# Residue replacements in a minibinder against a DUF2147 domain-containing protein

The target is a DUF2147 domain-containing protein from Pseudomonadota, and the chain studied may represent a single domain of it.

Target sequence: MVGDTIMTMARITTVVAGMLAVAAGASAAQANLRPGAPAVIGRWANPRGTLAVQTGRCADGALCGQIVWASPQARAEARGAGLPDLVGTQLLRGYRRNKSGAWEGKVFVPDMGRTFSSRIHQSSPATLTITGCVVGTFLCKSQTWHRVA

Starting minibinder, 63 residues: SKEKMKKHFKDLVFNAEYMSKDFDKEIKKELKEAYKSGNYGSPKVKKLFKKALKIVKDYLDKN

Predicted structure:
């Protein structure tokens, strides 16, 4: 009745939108204002503030992102659902910059166990819009992730 | 193209299993049959595709 739907949709993923818990609000003045840092490289919190992803370069100069923090509740819920530990998960995979300046790659959705086509657009020094599409490049949802470092 | 449609139906079969409450049994069965058959051009399969996309879209708009 209650648990599986809540676990699947609300807790540990995603590119699906929700109102952001304010965990990242206090960090708006942090290192993300340093000149010279690659703008898309950083540590980013999801809208709910339950995950933090560190972006960086991976094979062949692609952009990737690994979960480096998850809330204790999110980690417990992942364990209860039989999922691997969220920390260490390669959430963002193989993004390459296109001619329009956006990044195209794949996002891994842990509770679905699959990757989906995805785009990343940095809308400000402190915000990263991540879009995931569940049927080919159709039926997409976007989330705004906020820099925490 | 046939390759693109095969991938779309594979995605729809997965989505229908994941969103089991939003897809009735018959639609899930029809999606699996269409994926296996590879016949994506028939009017019935095209209608099934559009119906399935609407169900997924409605799910995403709610969640």
């Amino acid at each position: 009745m209650v648990g599986d739907t809540i676990m699947t949709m609300a807790r540990i993923t995603t590119v699906v939108a929700g109102m952001l818990a304010v965990a990242a609000g206090a960090s708006a003045a942090q290192a993300n204002l340093r000149p010279g840092a690659p703008a898309v490289i950083g540590r980013w919190a999801n809208p709910r503030g339950t995950l933090a992803v560190q972006t960086g370069r991976c094979a062949d100069g692609a952009l990737c992102g690994q979960i480096v923090w998850a809330s204790p509740q999110a980690r417990a819920e992942a364990r209860g659902a039989g999922l691997p530990d969220l920390v260490g998960t390669q959430l963002l995979r193989g993004y390459r910059r296109n001619k329009s300046g956006a990044w195209e790659g794949k996002v891994f959705v842990p509770d679905m166990g699959r990757t989906f086509s995805s785009r990343i657009h940095q809308s400000s020094p402190a915000t990263l819009t991540i879009t995931g599409c569940v049927v080919g490049t159709f039926l997409c949802k976007s989330q705004t992730w906020h820099r925490v470092a | 193209s046939k390759e693109k449609m095969k991938k779309h139906f594979k995605d729809l079969v997965f989505n229908a299993e994941y969103m089991s409450k939003d897809f009735d049994k018959e639609i899930k069965k029809e999606l699996k049959e269409a994926y296996k058959s590879g016949n994506y051009g028939s009017p019935k399969v095209k209608k099934l595709f559009k119906k399935a996309l609407k169900i997924v879209k409605d799910y995403l708009d709610k969640n």

The site centres on a largely hydrophobic target loop running from V134 to L139. Nearby lie the target's helical residue M112 and its strand residues K106, R114, F116 and K141. The binder faces this surface with helices 1 and 3.

All structures and outcomes described here are computed, and none rests on a binding measurement. Each variant carries one replacement in the binder and is compared with the template, meaning the best design up to that point.

## L60D

Predicted affinity decreases sharply with L60D. In the template, L60 on helix 3 rests against target L139 and K141, and its backbone hydrogen-bonds to K141. Aspartate might seem a natural partner for that lysine, but the variant has no reliable binding pose. The loss of nonpolar surface probably outweighs any charge attraction, and leucine is retained.

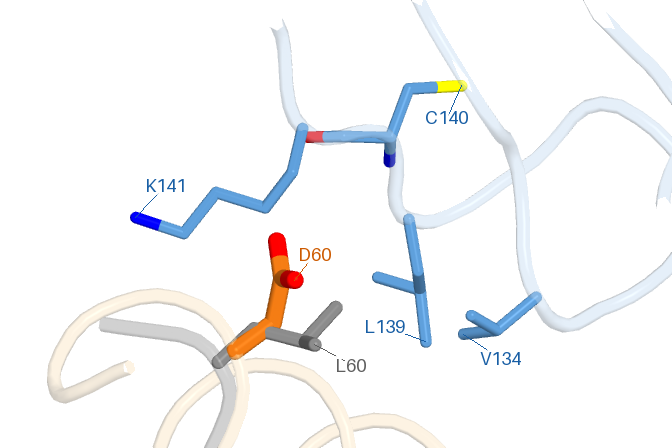
L60D near target V134, L139 and K141, with the variant laid onto the template's pose, the old side chain in gray, the new one in orange and target residues in blue. Dashes in these pictures mark polar contacts in a single prediction; the text counts only contacts that most of the models share.

## V56Y

V56Y is predicted to destabilize the complex severely. The compact valine on helix 3 contacts target L139, whereas the tyrosine variant cannot be placed on the target with confidence. A large aromatic ring may not fit between helix and loop. The template is unchanged.

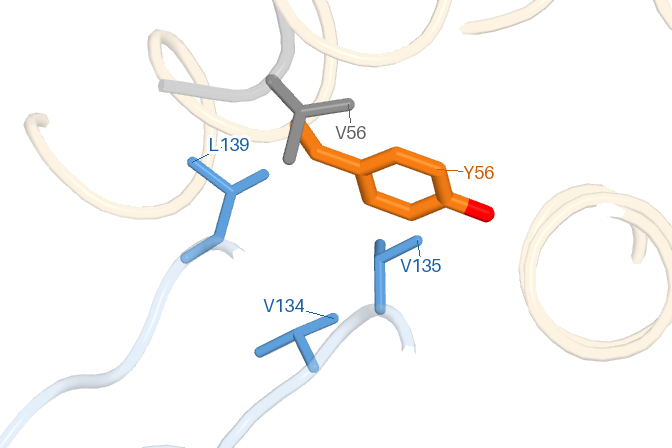
V56Y beside target V134, V135 and L139.

## D11T

With D11T, predicted affinity decreases. D11 on helix 1 forms a salt bridge with target R114, touches V135 and hydrogen-bonds to the backbone of G136. Neutral threonine cannot supply the salt bridge, which is a plausible cause, although the variant's pose is too uncertain to show which contacts survive. Aspartate stays.

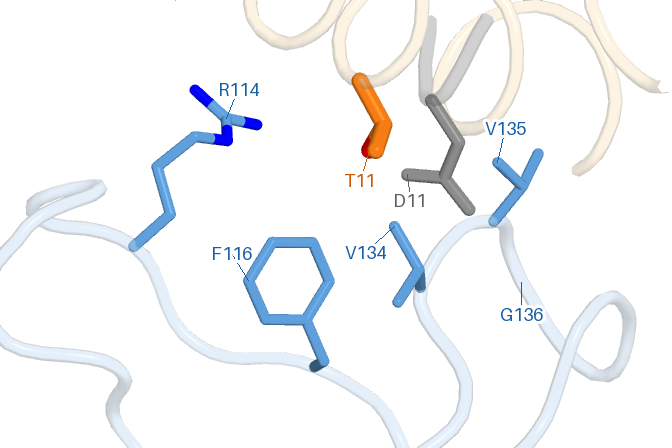
D11T with target R114, F116 and the segment from V134 to G136.

## F14K

F14K lowers predicted affinity and is set aside. The phenylalanine on helix 1 lies against target M112 and R114, both of which can interact well with an aromatic face. No dependable pose emerges with lysine, which removes the ring and may bring a positive charge close to the arginine.

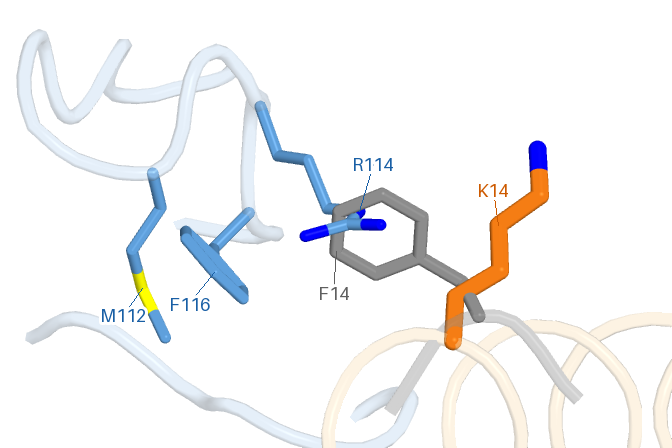
F14K next to target M112, R114 and F116.

## N15L

N15L is predicted to stabilize the complex. The asparagine on helix 1 hydrogen-bonds to the backbone of target V134, while leucine makes nonpolar contact with both V134 and M112. Elsewhere, binder L53 reaches target F138, binder D11 loses its hydrogen bond to target G136, and binder L60 parts from target L139. Covering the hydrophobic patch appears to be worth more than the lost interactions. This variant becomes the template.

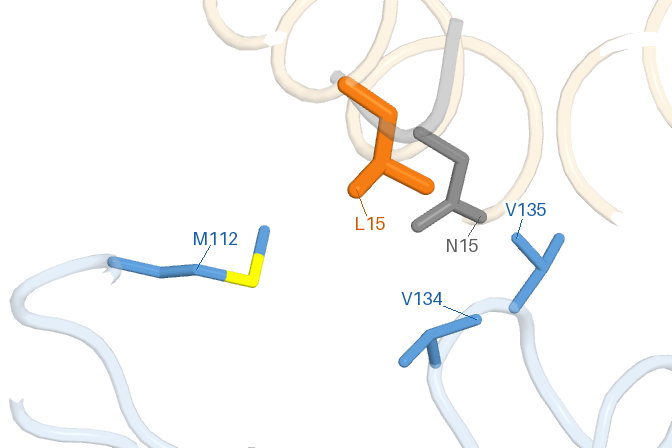
N15L alongside target M112, V134 and V135.

## K57P

A large decrease in predicted affinity follows K57P. Both lysine and proline touch target L139, but the binder sits differently on the target after the replacement. Proline lacks the amide hydrogen needed for helical hydrogen bonding, so it probably distorts helix 3. Lysine is kept.

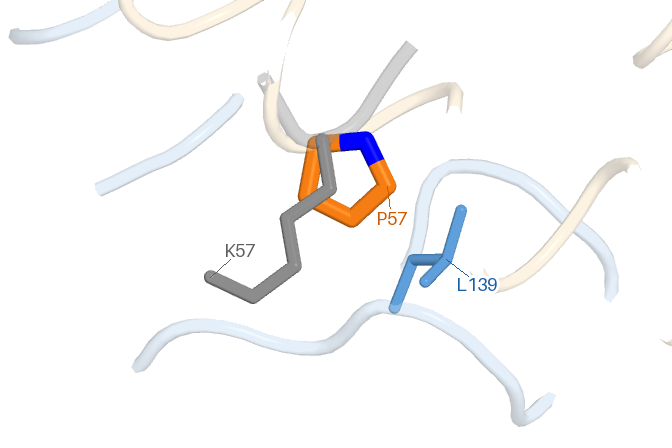
K57P beside target L139.

## A34V

Predicted affinity increases with A34V, and the replacement is carried forward. Position 34 lies on helix 2, where neither residue makes a persistent contact with the target, so the interface does not explain the gain. Improved packing within the binder is one possibility.

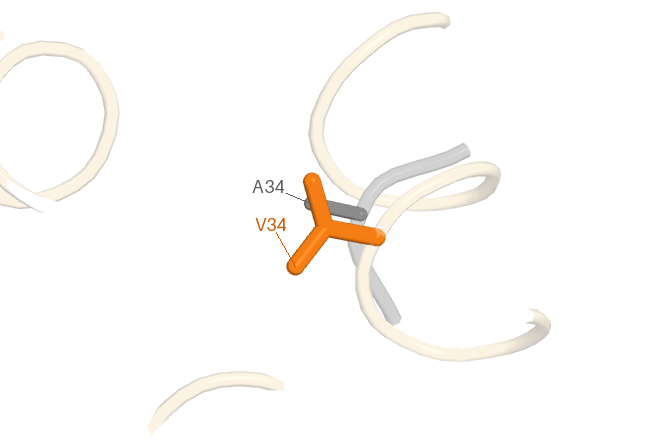
A34V, with no target residue near enough to be drawn.

## H8L

H8L raises predicted affinity. Histidine and leucine at this helix 1 position both meet target V135 and F138, and a wholly nonpolar side chain may suit these partners better than a polar ring. In addition, binder D11 recovers its hydrogen bond to the backbone of target G136, and binder Y59 gains contact with target M9. The template now carries L8.

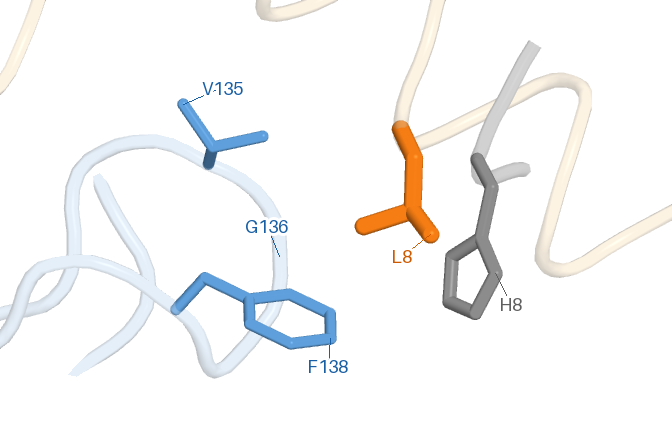
H8L near target V135, G136 and F138.

## L8A

Shortening the same side chain, L8A, is predicted to stabilize the complex further. Alanine still touches target V135 and F138, and binder D11 adds a contact with target V134. Taken with H8L, this suggests that the position benefits from nonpolar character without needing bulk, perhaps because a methyl group lets helix 1 settle closer to the loop. Alanine replaces leucine in the template.

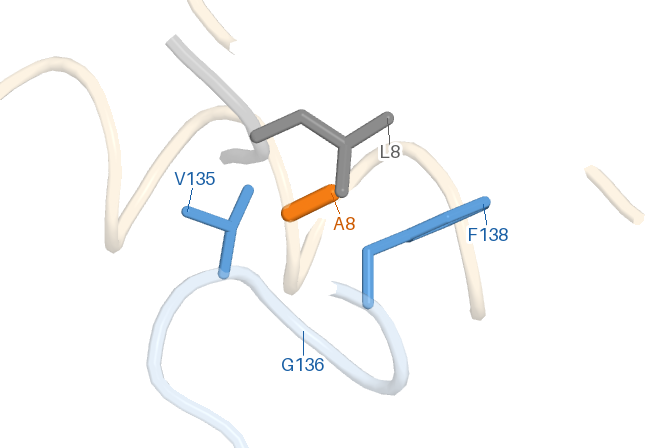
L8A with target V135, G136 and F138.

## L53K

Predicted affinity decreases with L53K. The leucine on helix 3 nestles against target V135, F138 and L139, which lysine only grazes. Binder F49 gains contact with target V135 and binder D61 forms a salt bridge with target K141, while binder K7 approaches the similarly charged target K106. The added contacts apparently cannot make up for weaker packing against the hydrophobic loop, and L53 remains.

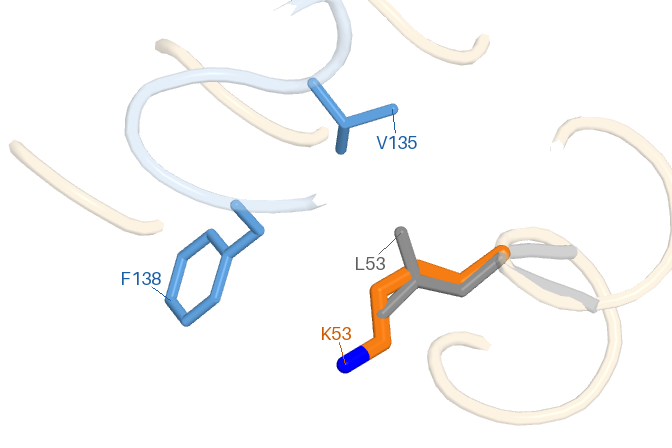
L53K near target V135 and F138, with the old binder laid onto the new pose.

## F49D

F49D is predicted to destabilize the complex greatly. In the template, this helix 3 phenylalanine lies against target F138, whereas aspartate finds no lasting partner on the target. The binder also changes position, and its A8 loses contact with target V135. The aromatic contact may therefore help to seat the binder as a whole. The replacement is discarded.

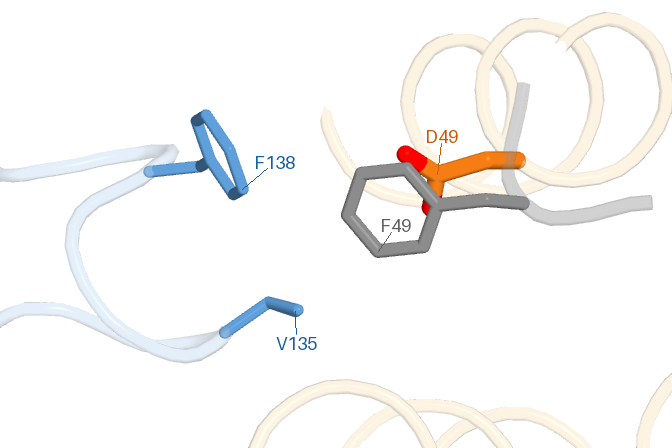
F49D beside target V135 and F138.

## D22Y

D22Y increases predicted affinity and enters the template. The position lies in a binder loop, and neither aspartate nor tyrosine consistently touches the target. The contacts offer no explanation, though an effect on loop conformation or overall charge is conceivable.

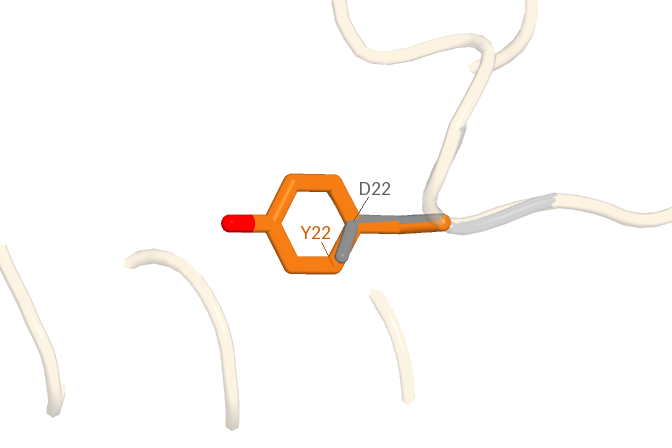
D22Y, with the old binder laid onto the new pose and no target residue close enough to be drawn.

## K7T

K7T leaves predicted affinity essentially unchanged. The lysine on helix 1 sits near the positive charge of target K106, and threonine removes that pairing and touches target G136. Binder F14 gains contact with target F116 and binder F49 with target V135, but binder A8 loses target F138. These changes may cancel, or the repulsion may be weak to begin with. The template keeps K7.

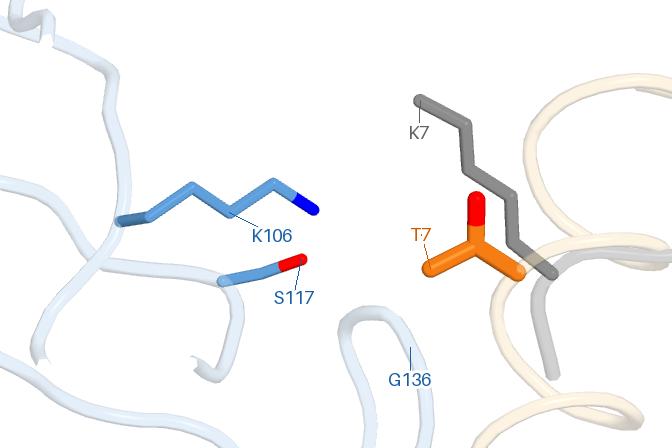
K7T with target K106, S117 and G136.

## D11E

D11E is predicted to destabilize the complex. The template's aspartate forms a salt bridge with target R114, contacts F116, V134 and V135, and hydrogen-bonds to the G136 backbone. Glutamate still meets target F116 and V135 and bonds to the backbone of V135 and G136, but it loses the salt bridge and the V134 contact. Binder F49 meanwhile gains target V135. Together with D11T, this suggests that both charge and side-chain length matter here, and aspartate is retained.

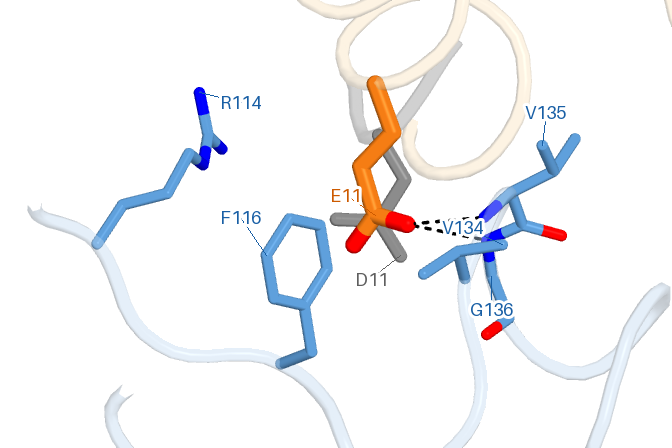
D11E among target R114, F116, V134, V135 and G136.

## L12Q

Predicted affinity falls steeply with L12Q. The leucine on helix 1 presses against target V135, and the glutamine variant yields no trustworthy arrangement of the complex. A polar amide is probably costly to bury against a valine side chain, which offers no hydrogen-bonding partner. Leucine stays.

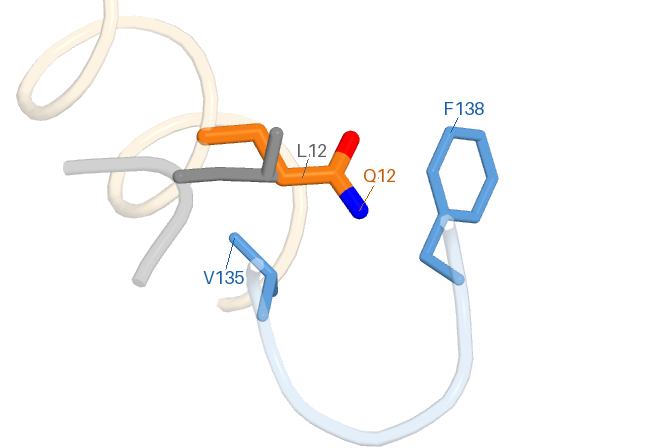
L12Q near target V135 and F138.

## V56D

V56D brings a large decrease in predicted affinity and is not adopted. Valine contacts target L139, but with aspartate the binder's placement becomes uncertain. A charge beside that leucine is likely to be unfavorable. Since tyrosine also fares badly, the position seems to call for a side chain that is both compact and nonpolar.

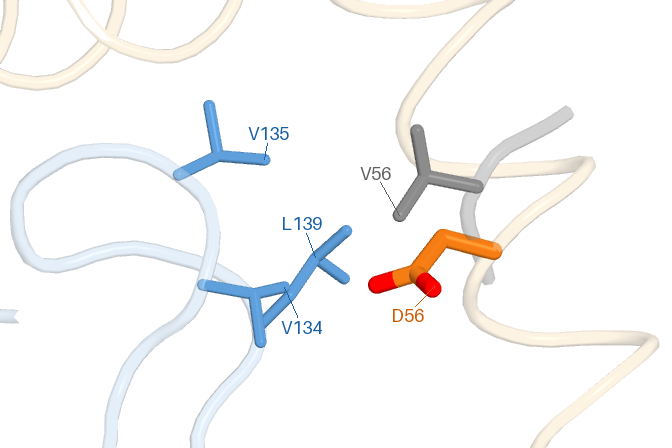
V56D near target V134, V135 and L139, with the variant laid onto the template's pose.

## The design combining H8A, N15L, D22Y and A34V

The best design overall carries N15L, A34V, D22Y and H8A, the last reached by way of leucine. Its predicted affinity is far higher than that of the starting design, and its interface is modelled with confidence.

Final sequence: SKEKMKKAFKDLVFLAEYMSKYFDKEIKKELKEVYKSGNYGSPKVKKLFKKALKIVKDYLDKN

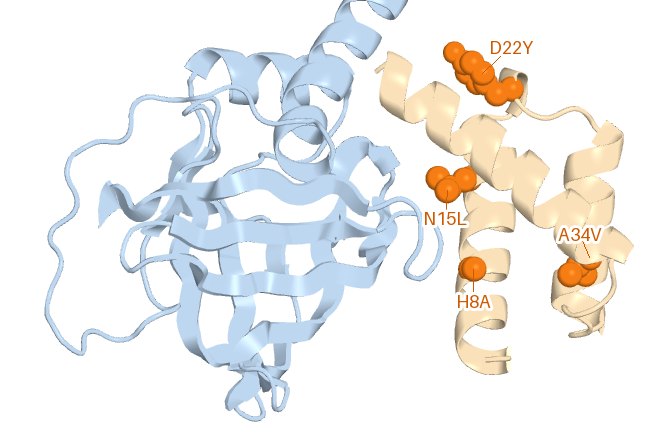
The whole final complex, with the target in pale blue, the binder in pale orange and the side chains that differ from the start as orange spheres.

## What the target wants from a binder

The predictions favor a nonpolar face on helices 1 and 3 that covers target M112, V134, V135, F138 and L139. On helix 1, this means a small alanine at position 8, leucines at 12 and 15, and an aromatic ring at 14 against target M112 and R114. On helix 3, it means phenylalanine at 49, leucine at 53 and a compact valine at 56. Leucine is also preferred to aspartate at 60, although that comparison comes from the starting design. Away from the interface, binder V34 and Y22 are favored for reasons that remain unclear.

The main polar anchor appears to be binder D11, which reaches both target R114 and the backbone of G136, and neither threonine nor glutamate matches it. By contrast, removing the positive charge at binder position 7 brings no clear predicted benefit. The predictions argue against charged or polar side chains at the hydrophobic contact positions, a bulky ring at 56, and proline at 57 within helix 3.